# Tuning a nanobody against a Phytophthora lectin domain

The binder covers a patch of strands and loops on a jacalin-type lectin domain-containing protein from Phytophthora. This surface mixes exposed backbone, nonpolar side chains and scattered charges.

Target sequence: MQSRAIAFMCQALVTLALVAHNAVALENGVVLSEVFGGPHGDKYSDMELISPGQEVHSVTIRSNERIDGVGLDVTDPAGTKSTFYHGGGGGDSNTLTLGVNEHITGIEVHWGKYYGHTRVKYICFTTSAGNTLSGGSQTDSVGKDTAPEGYQLGGFVGYAGNELDSVGAIWTSIAPVRA

Starting nanobody: QVQLVESGGGSVQAGGSLRLSCAASGNTFLIQVMGWFRQAPGKEREGVAALKIRRGKTYYADSVKGRFTVSLDNAKNTVYLQMNSLKPEDTALYYCAADWIASVDFELRDKDFDYWGQGTQVTVSA

In silico complex, binder last:
């Protein structure tokens, strides 16, 4: 009788310990990709603006032969809407609106030199439904990253000015993380 | 918030060796690059060595190549600077630095690092 009650409490403690270790990893709810491109322009980051569990509505690329900027429209768990945009106002704007339960899970970035400065030349975003949005001109300098399972594109980091010098993905948990 | 704490500084005769350590704490998952800078009296702070966390690529100033080695203990979020064949001109206050951006076309520049330790003194006597 007494040993059965102790065994249940021991199982609960082991379960809580395993959840706590996993919860520490999940509590961050953020994974960074490599930052593709060069260190010119001004440093930018969405790290202080993202919220794990946020809803991502659309992604935007402004481009012609290169990438002028990237943007993301989000609503955080509290209902606050934001647009994260980096780069300049040049180029043509193209937006991919995400469907229900559709998440951006892949990024492919190409870079190249322009007057001695490394610039992002091409971006392709891939969604969980297999849809893509791309812009710019491909080069031989290629980087790719994929969201961890249960994660989506939630923001960007890198360098930018009137054009996008570099970009990295902030992968955020699709589910909210406990504070 | 990332905190960096250096250790291992001290005095040594020329030709000697020292190993500096820099332990990172706080939101260390944000760290993409860790590095070492130094400032001698009357001089500007200069980059010494750096290591990108993701793939372990290293960078060295020309003045220390072949003598200094940067390495990482990823499990402890600690970067090391092994300094061999020390010269009097290596005398400086050595700073650990870290940042959450390390572009693939990387340059070891003071202004690109947001997180800094308080520094540890290295003195090399002739």
């Amino acid at each position: 009788m007494q040993s059965r009650a102790i065994a249940f409490m021991c199982q609960a403690l082991v379960t809580l310990a395993l959840v706590a270790h996993n919860a520490v990893a999940l509590e961050n709810g953020v994974v960074l990709s490599e930052v593709f491109g060069g260190p010119h322009g001004d440093k930018y980051s969405d790290m202080e603006l993202i919220s794990p569990g946020q809803e991502v509505h659309s992604v935007t690329i402004r481009s012609n032969e290169r990438i002028d900027g990237v943007g993301l429209d989000v609503t955080d768990p509290a209902g606050t809407k934001s647009t994260f945009y980096h780069g300049g106002g040049g180029g043509d704007s193209n937006t991919l609106t995400l469907g229900v339960n559709e998440h951006i899970t892949g990024i492919e970035v190409h870079w190249g030199k322009y007057y001695g400065h490394t610039r992002v030349k091409y971006i392709c975003f891939t969604t969980s439904a297999g849809n893509t949005l791309s812009g710019g001109s491909q080069t031989d300098s290629v980087g790719k990253d994929t969201a961890p399972e249960g994660y989506q594109l939630g923001g960007f980091v890198g360098y930018a000015g009137n054009e996008l010098d570099s970009v990295g993905a902030i992968w955020t948990s699709i589910a909210p993380v406990r504070a | 918030q990332v905190q960096l704490v250096e250790s291992g500084g001290g005095s040594v005769q020329a030709g000697g060796s020292l190993r500096l350590s820099c332990a990172a704490s706080g939101n260390t998952f944000l760290i993409q690059v860790m590095g070492w800078f130094r400032q001698a009296p009357g001089k500007e702070r200069e980059g010494v060595a750096a290591l990108k966390i993701r793939r372990g690529k290293t960078y060295y100033a020309d003045s220390v190549k072949g003598r200094f080695t940067v390495s990482l203990d990823n499990a402890k979020n600690t970067v090391y600077l092994q300094m061999n064949s020390l010269k009097p001109e290596d005398t400086a206050l050595y700073y650990c630095a870290a940042d959450w951006i390390a572009s693939v076309d990387f340059e070891l520049r003071d202004k690109d690092f947001d997180y800094w330790g308080q520094g540890t003194q290295v003195t090399v006597s002739a």

All structures and outcomes here come from computation, not experiment. Numbering runs sequentially along each chain rather than following an antibody scheme. Each round swaps residues in the template, the best binder so far, within its binding loops CDR1, CDR2 and CDR3.

## Round 1: serine 103 to leucine, valine 104 to alanine

In CDR3, Ser103 touches target Val35 and Gly38. Val104 touches target Glu34, Phe36, Gly37 and Trp111, with backbone hydrogen bonds to Val35 and Gly37. Should this pair keep, gain or lose binding?

Prediction: Likely to gain. Both swaps enter the template.

The binder shifts. Leu103 meets target Val35 and Pro39, while Ala104 keeps the Phe36 contact and Val35 bond. Binder Lys52 replaces Arg55 as the salt-bridge partner of target Glu34. Neither swap can be credited alone.

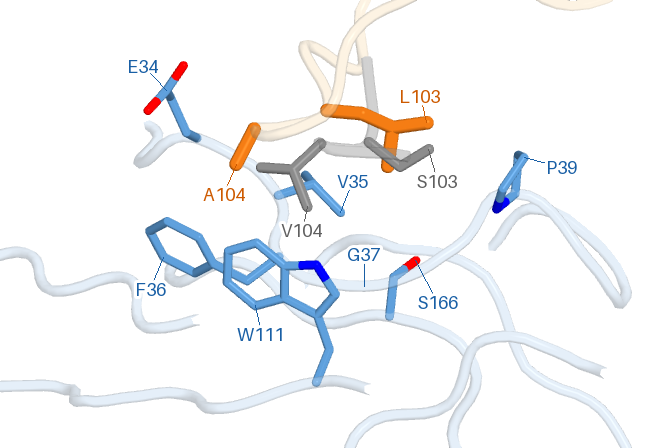
Serine 103 to leucine and valine 104 to alanine (old gray, new orange), with target residues including Val35, Phe36 and Pro39 in blue. Here and below, any dashes link polar atoms that lie close in one sampled model; the text goes by what most predictions agree on, which may be fewer bonds.

## Round 2: alanine 104 to isoleucine

Ala104 bonds to target Val35's backbone and touches Phe36. With only this difference, would binding remain the same?

Prediction: No, it would fall sharply.

Ile104 lies against target Val35 and Gly37 through Pro39, but binder positions 102 and 104 lose their backbone bonds to Val35. The bulky branch may pry the backbones apart.

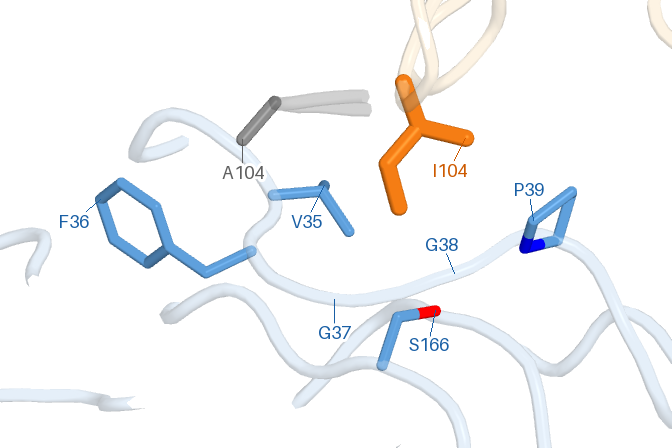
Alanine 104 to isoleucine near target Val35 through Pro39, with the old binder overlaid on the new pose.

## Round 3: arginine 109 to tyrosine

Arg109, in CDR3, only grazes target Pro39. Is there any binding benefit from tyrosine?

Prediction: No benefit, no harm. The template stays.

Tyr109 finds no lasting contact, suggesting that this position contributes little.

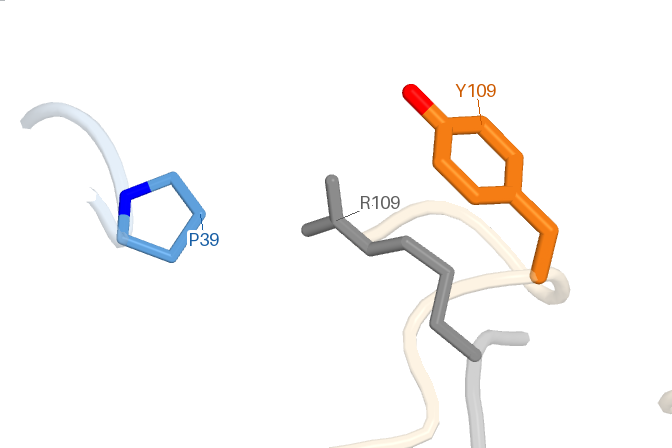
Arginine 109 to tyrosine near target Pro39.

## Round 4: arginine 54 to threonine

Arg54, in CDR2, forms a salt bridge with target Asp145 and hydrogen-bonds to Leu32's backbone. Does threonine reduce affinity?

Prediction: Yes, affinity seems to decrease.

Thr54 merely brushes target Ala17, His21 and Leu32. Short and uncharged, it probably cannot replace either interaction.

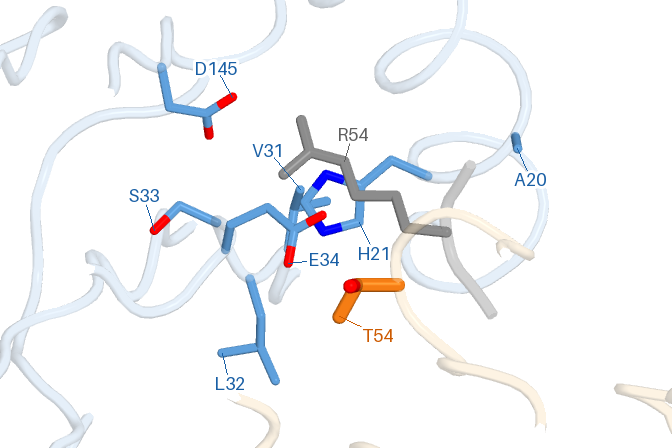
Arginine 54 to threonine near target His21, Leu32 and Asp145.

## Round 5: phenylalanine 29 to threonine, arginine 109 to leucine

Phe29, in CDR1, rests on target Met47, and binder Arg109 skims target Pro39. Is this pair bad news for binding?

Prediction: Yes, binding suffers.

Thr29 scarcely reaches target Asn28, and Leu109 has no stable partner. Lost nonpolar packing on Met47 is a plausible cause, though neither swap is tested alone.

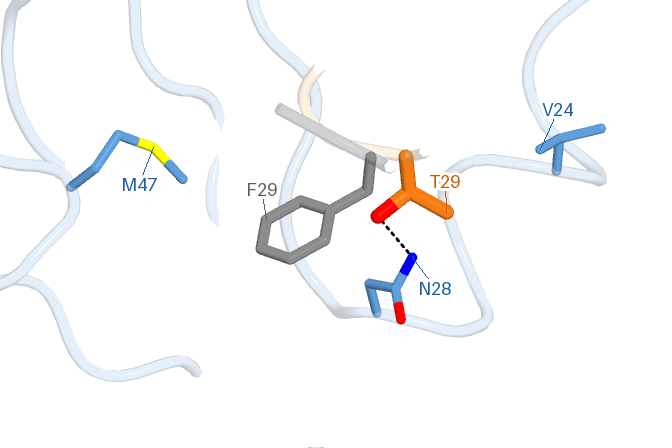
Phenylalanine 29 to threonine near target Val24, Asn28 and Met47.

## Round 6: leucine 103 to phenylalanine

Leu103 sits against target Val35 and Pro39. Would you expect phenylalanine to keep, gain or lose binding?

Prediction: Likely to gain. Phe103 joins the template.

The ring retains both contacts and adds target Gly37, Gly38 and Tyr159. Glycines leave backbone exposed, which probably suits a broad, flat side chain.

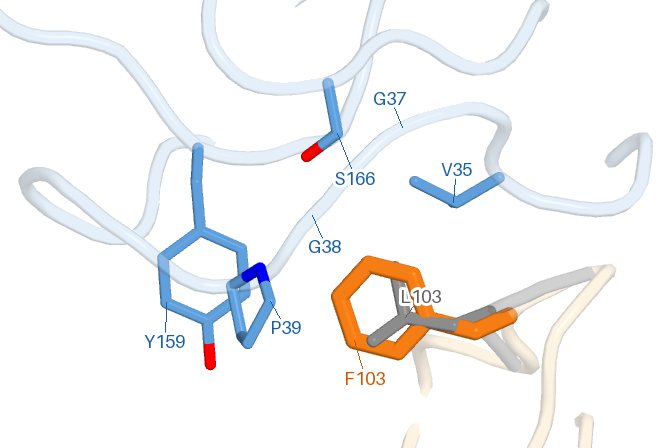
Leucine 103 to phenylalanine near target Gly37, Gly38 and Tyr159.

## Round 7: phenylalanine 103 to histidine, aspartate 105 to phenylalanine

Phe103 spans target Val35, Gly37 through Pro39, and Tyr159. Nearby, binder Asp105 grazes target Trp111. With just these differences, would binding remain the same?

Prediction: No, it would drop steeply.

His103 keeps only Tyr159, while Phe105 takes over Gly37 through Pro39. Covering that loop from another position apparently does not compensate, although the two effects cannot be separated.

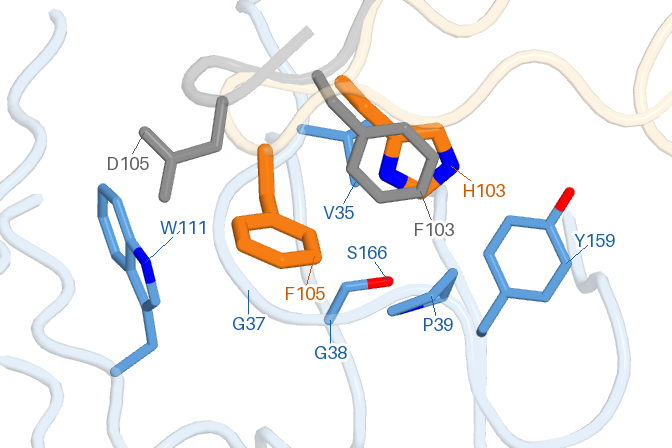
Phenylalanine 103 to histidine and aspartate 105 to phenylalanine near target Gly37, Pro39 and Tyr159.

## Round 8: arginine 54 to tyrosine, alanine 102 to isoleucine

Arg54 engages target Leu32 and Asp145. CDR3's Ala102 bonds to target Val35's backbone. Does this pair bring any binding benefit?

Prediction: None. It is a major liability.

Tyr54 instead touches and hydrogen-bonds to target His21. Ile102 keeps its bond and adds target Glu34. The lost salt bridge may matter, as in round 4, but Ile102 could also contribute.

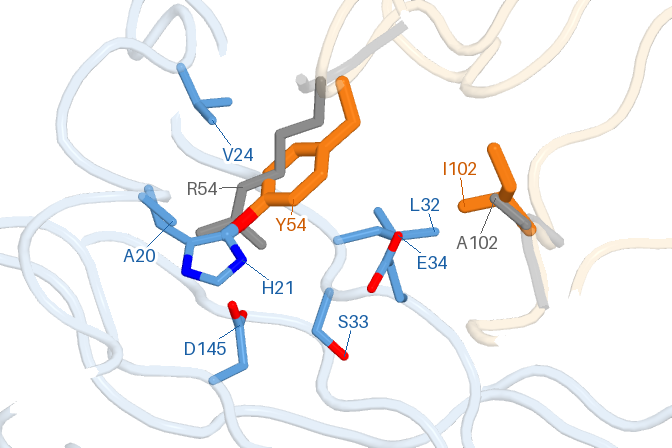
Arginine 54 to tyrosine and alanine 102 to isoleucine near target His21, Glu34 and Asp145.

## Round 9: lysine 52 to arginine, aspartate 99 to glycine

CDR2's Lys52 and CDR3's Asp99 form salt bridges with target Glu34 and Lys43, respectively. Do these swaps reduce affinity?

Prediction: Yes, it seems to decrease greatly.

Arg52 preserves its bridge, while Gly99 loses touch with the target. The missing charge or a floppier loop could be responsible, as could arginine's extra bulk.

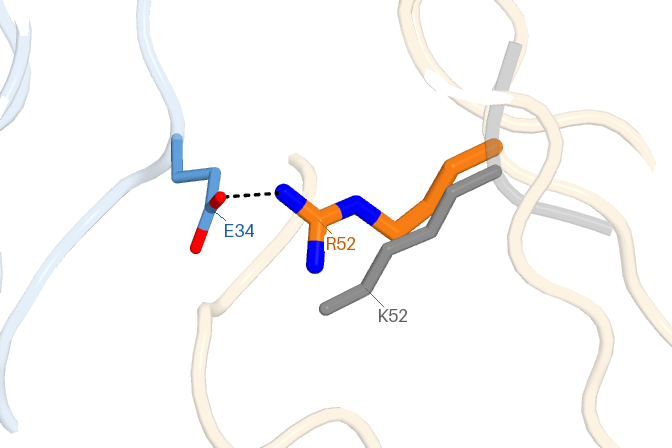
Lysine 52 to arginine near target Glu34.

## Round 10: isoleucine 53 to tyrosine

Ile53, in CDR2, has no consistent target contact. Is tyrosine bad news for binding?

Prediction: No, it is neutral. The template keeps isoleucine.

Tyr53 also finds no partner, which probably explains the indifference.

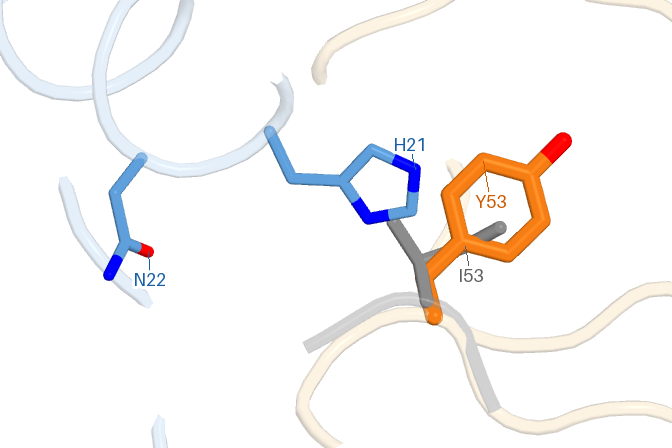
Isoleucine 53 to tyrosine near target His21 and Asn22.

## Round 11: alanine 104 to glycine

Ala104 now touches target Glu34 and Phe36 while bonding to Val35. Should glycine keep, gain or lose binding?

Prediction: Likely to lose a great deal.

Gly104 only brushes Val35, without the backbone bond. Alanine's methyl group probably supplies packing and also restrains the loop.

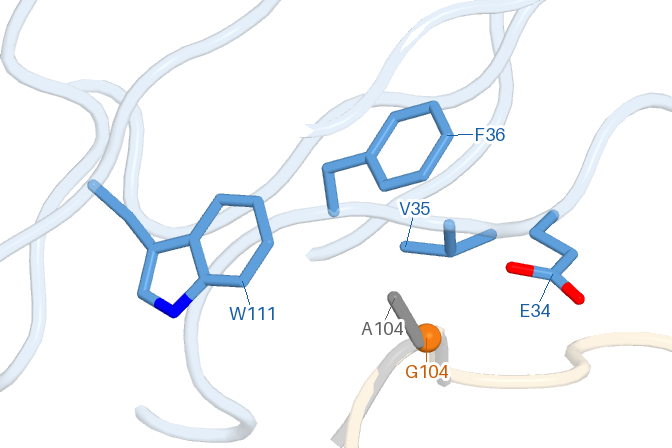
Alanine 104 to glycine near target Glu34, Val35 and Phe36.

## Round 12: isoleucine 101 to tyrosine

Ile101, in CDR3, nestles among target Val35, Lys43, Gly158 and Tyr159. If tyrosine were the only change, would binding hold steady?

Prediction: No, it would decrease greatly.

Tyr101 trades target Gly158 for Val157, and binder Trp100 loses target Lys43 and Val157. The larger ring seems to displace its neighbor.

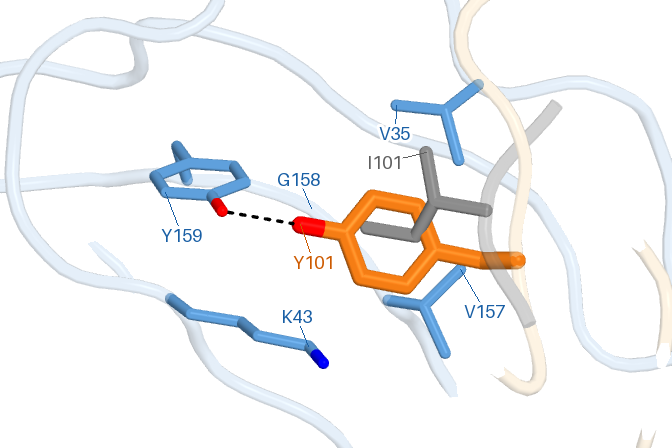
Isoleucine 101 to tyrosine near target Lys43, Val157 and Tyr159.

## Round 13: aspartate 105 to tyrosine

Asp105 makes only glancing contact with target Trp111. Is there any binding benefit from tyrosine here?

Prediction: None. It is a liability.

Tyr105 gains a hydrogen bond to target Gly37's backbone, while binder Phe29 loses target Asn28. The contacts do not clearly explain the decline.

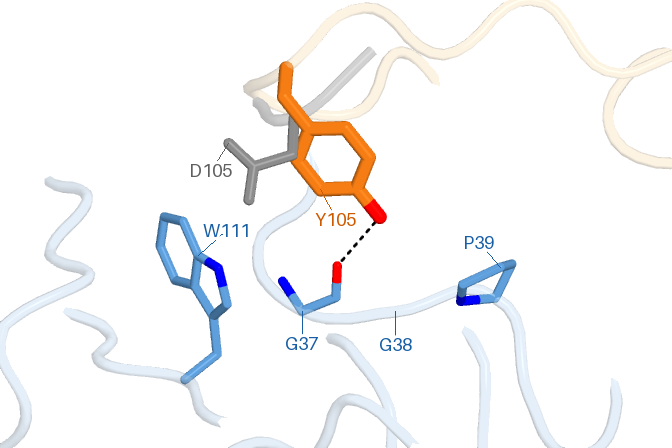
Aspartate 105 to tyrosine near target Gly37 and Trp111.

## Round 14: lysine 52 to glutamate

Lys52 pairs with target Glu34. Does glutamate reduce affinity?

Prediction: Yes, affinity seems to plunge.

Glu52 puts two negative charges close together. Binder Arg55 picks up a bridge to Glu34, but apparently cannot offset the repulsion and the lost pairing.

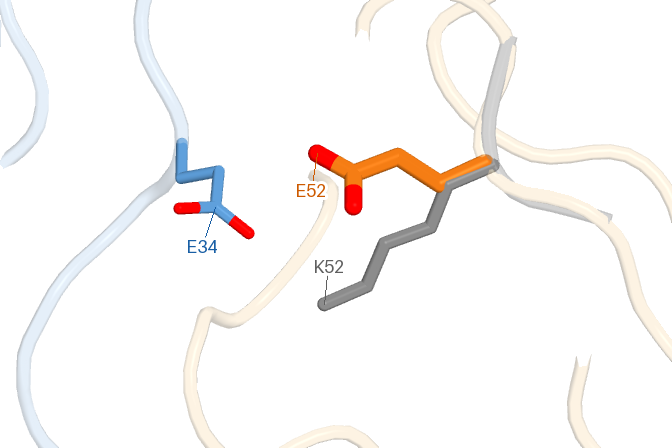
Lysine 52 to glutamate near target Glu34.

## Round 15: phenylalanine 103 to tyrosine

Phe103 covers target Val35, Gly37 through Pro39, and Tyr159. Is an added hydroxyl bad news for binding?

Prediction: Yes, binding suffers badly.

Tyr103 loses both glycine contacts, and binder Ile101 loses target Gly158. Accommodating the hydroxyl may lift the ring off the loop.

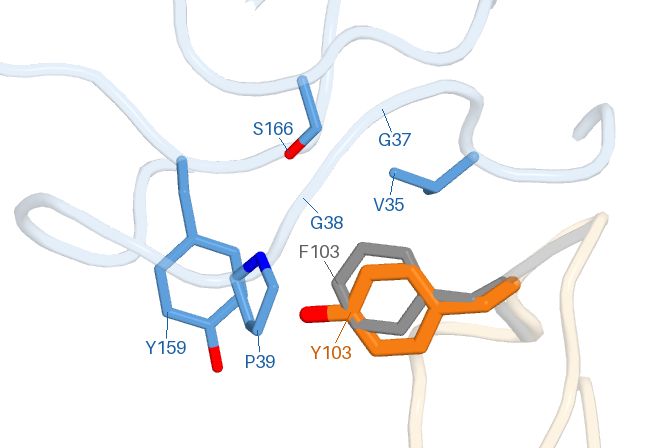
Phenylalanine 103 to tyrosine near target Gly37, Gly38 and Tyr159.

## Round 16: tryptophan 100 to tyrosine, phenylalanine 103 to glutamate

Trp100, in CDR3, lies across target Lys43, Tyr44, Ser45 and Val157, while binder Phe103 covers the patch just described. Should this pair keep, gain or lose binding?

Prediction: Likely to lose heavily.

Tyr100 retains only Lys43 and Ser45, and Glu103 hardly reaches target Val35, Pro39 and Tyr159. Reduced packing at either position could explain the loss.

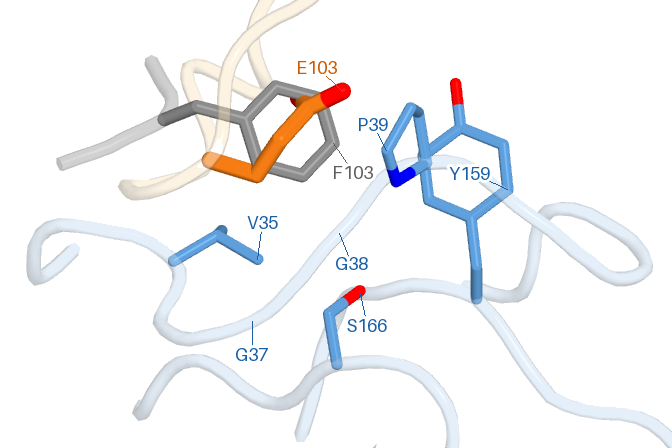
Phenylalanine 103 to glutamate near target Val35, Pro39 and Tyr159.

## Round 17: aspartate 99 to tyrosine, alanine 104 to tyrosine

Asp99 pairs with target Lys43, and binder Ala104 lies along target Glu34 through Phe36. With only these differences, would binding remain the same?

Prediction: No, it would decrease.

Tyr99 exchanges the salt bridge for a hydrogen bond to target Tyr159. Tyr104 keeps its contacts, including the backbone bond, and adds target Trp111. A large residue can apparently fit at 104, so the lost bridge is a suspect, though not isolated.

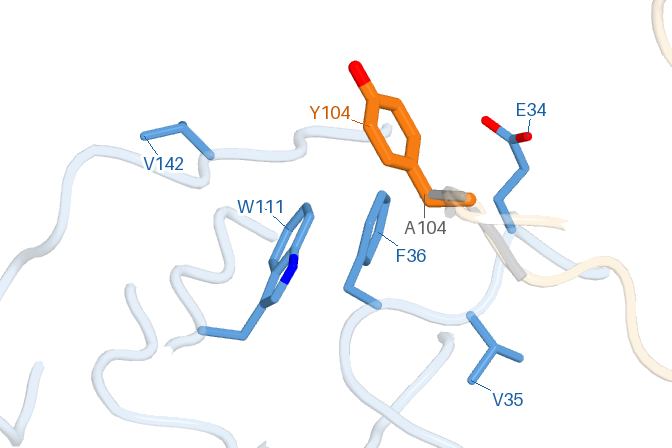
Alanine 104 to tyrosine near target Glu34, Phe36 and Trp111.

## Round 18: aspartate 112 to leucine

Asp112, in CDR3, lightly brushes target Pro39 and Lys43. Is there any binding benefit from leucine?

Prediction: Yes, a benefit. Leu112 joins the template.

Leu112 settles against target Pro39, whose nonpolar ring probably suits leucine better than a charged neighbor.

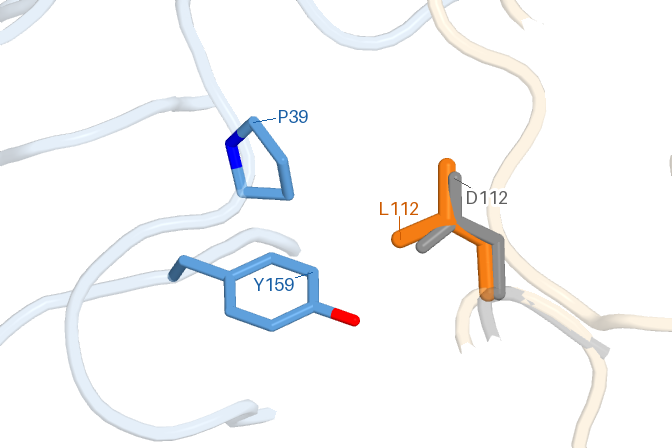
Aspartate 112 to leucine near target Pro39 and Tyr159.

## The resulting design

The best design carries serine 103 to phenylalanine, valine 104 to alanine and aspartate 112 to leucine. It is predicted to bind far better than the start, with a confidently modelled interface.

Final sequence: QVQLVESGGGSVQAGGSLRLSCAASGNTFLIQVMGWFRQAPGKEREGVAALKIRRGKTYYADSVKGRFTVSLDNAKNTVYLQMNSLKPEDTALYYCAADWIAFADFELRDKLFDYWGQGTQVTVSA

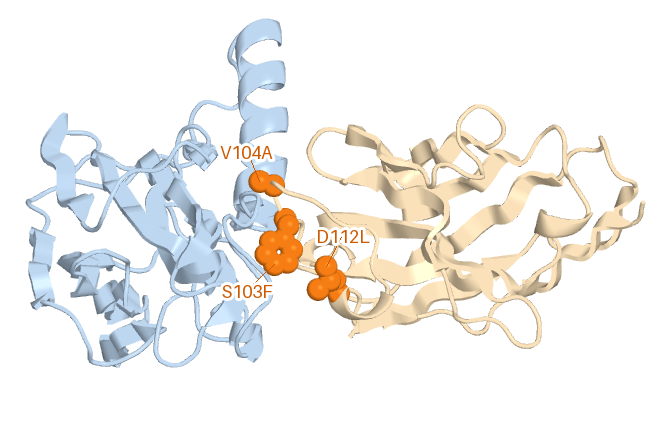
The final complex, with the target pale blue, the binder pale orange and side chains that differ from the start as orange spheres.

## What this target wants

The predictions favor a largely nonpolar CDR3 core: broad Trp100 over target Lys43 through Ser45, compact Ile101 beside it, and Phe103 across target Gly37 and Gly38. Binder Leu112 extends the packing at target Pro39, while binder Phe29 and Leu30 cover target Met47.

They also favor backbone bonds from binder Ala102 and Ala104 to target Val35, surrounded by complementary charges. Binder Lys52 meets target Glu34, binder Arg54 meets target Asp145, and binder Asp99 and Asp114 meet target Lys43.

In the binder, the predictions argue against polar groups at 103, tyrosine at 101 or 105, glycine or isoleucine at 104, and swaps that remove or reverse the paired charges. Tyrosine at 53 or 109 offers no expected gain.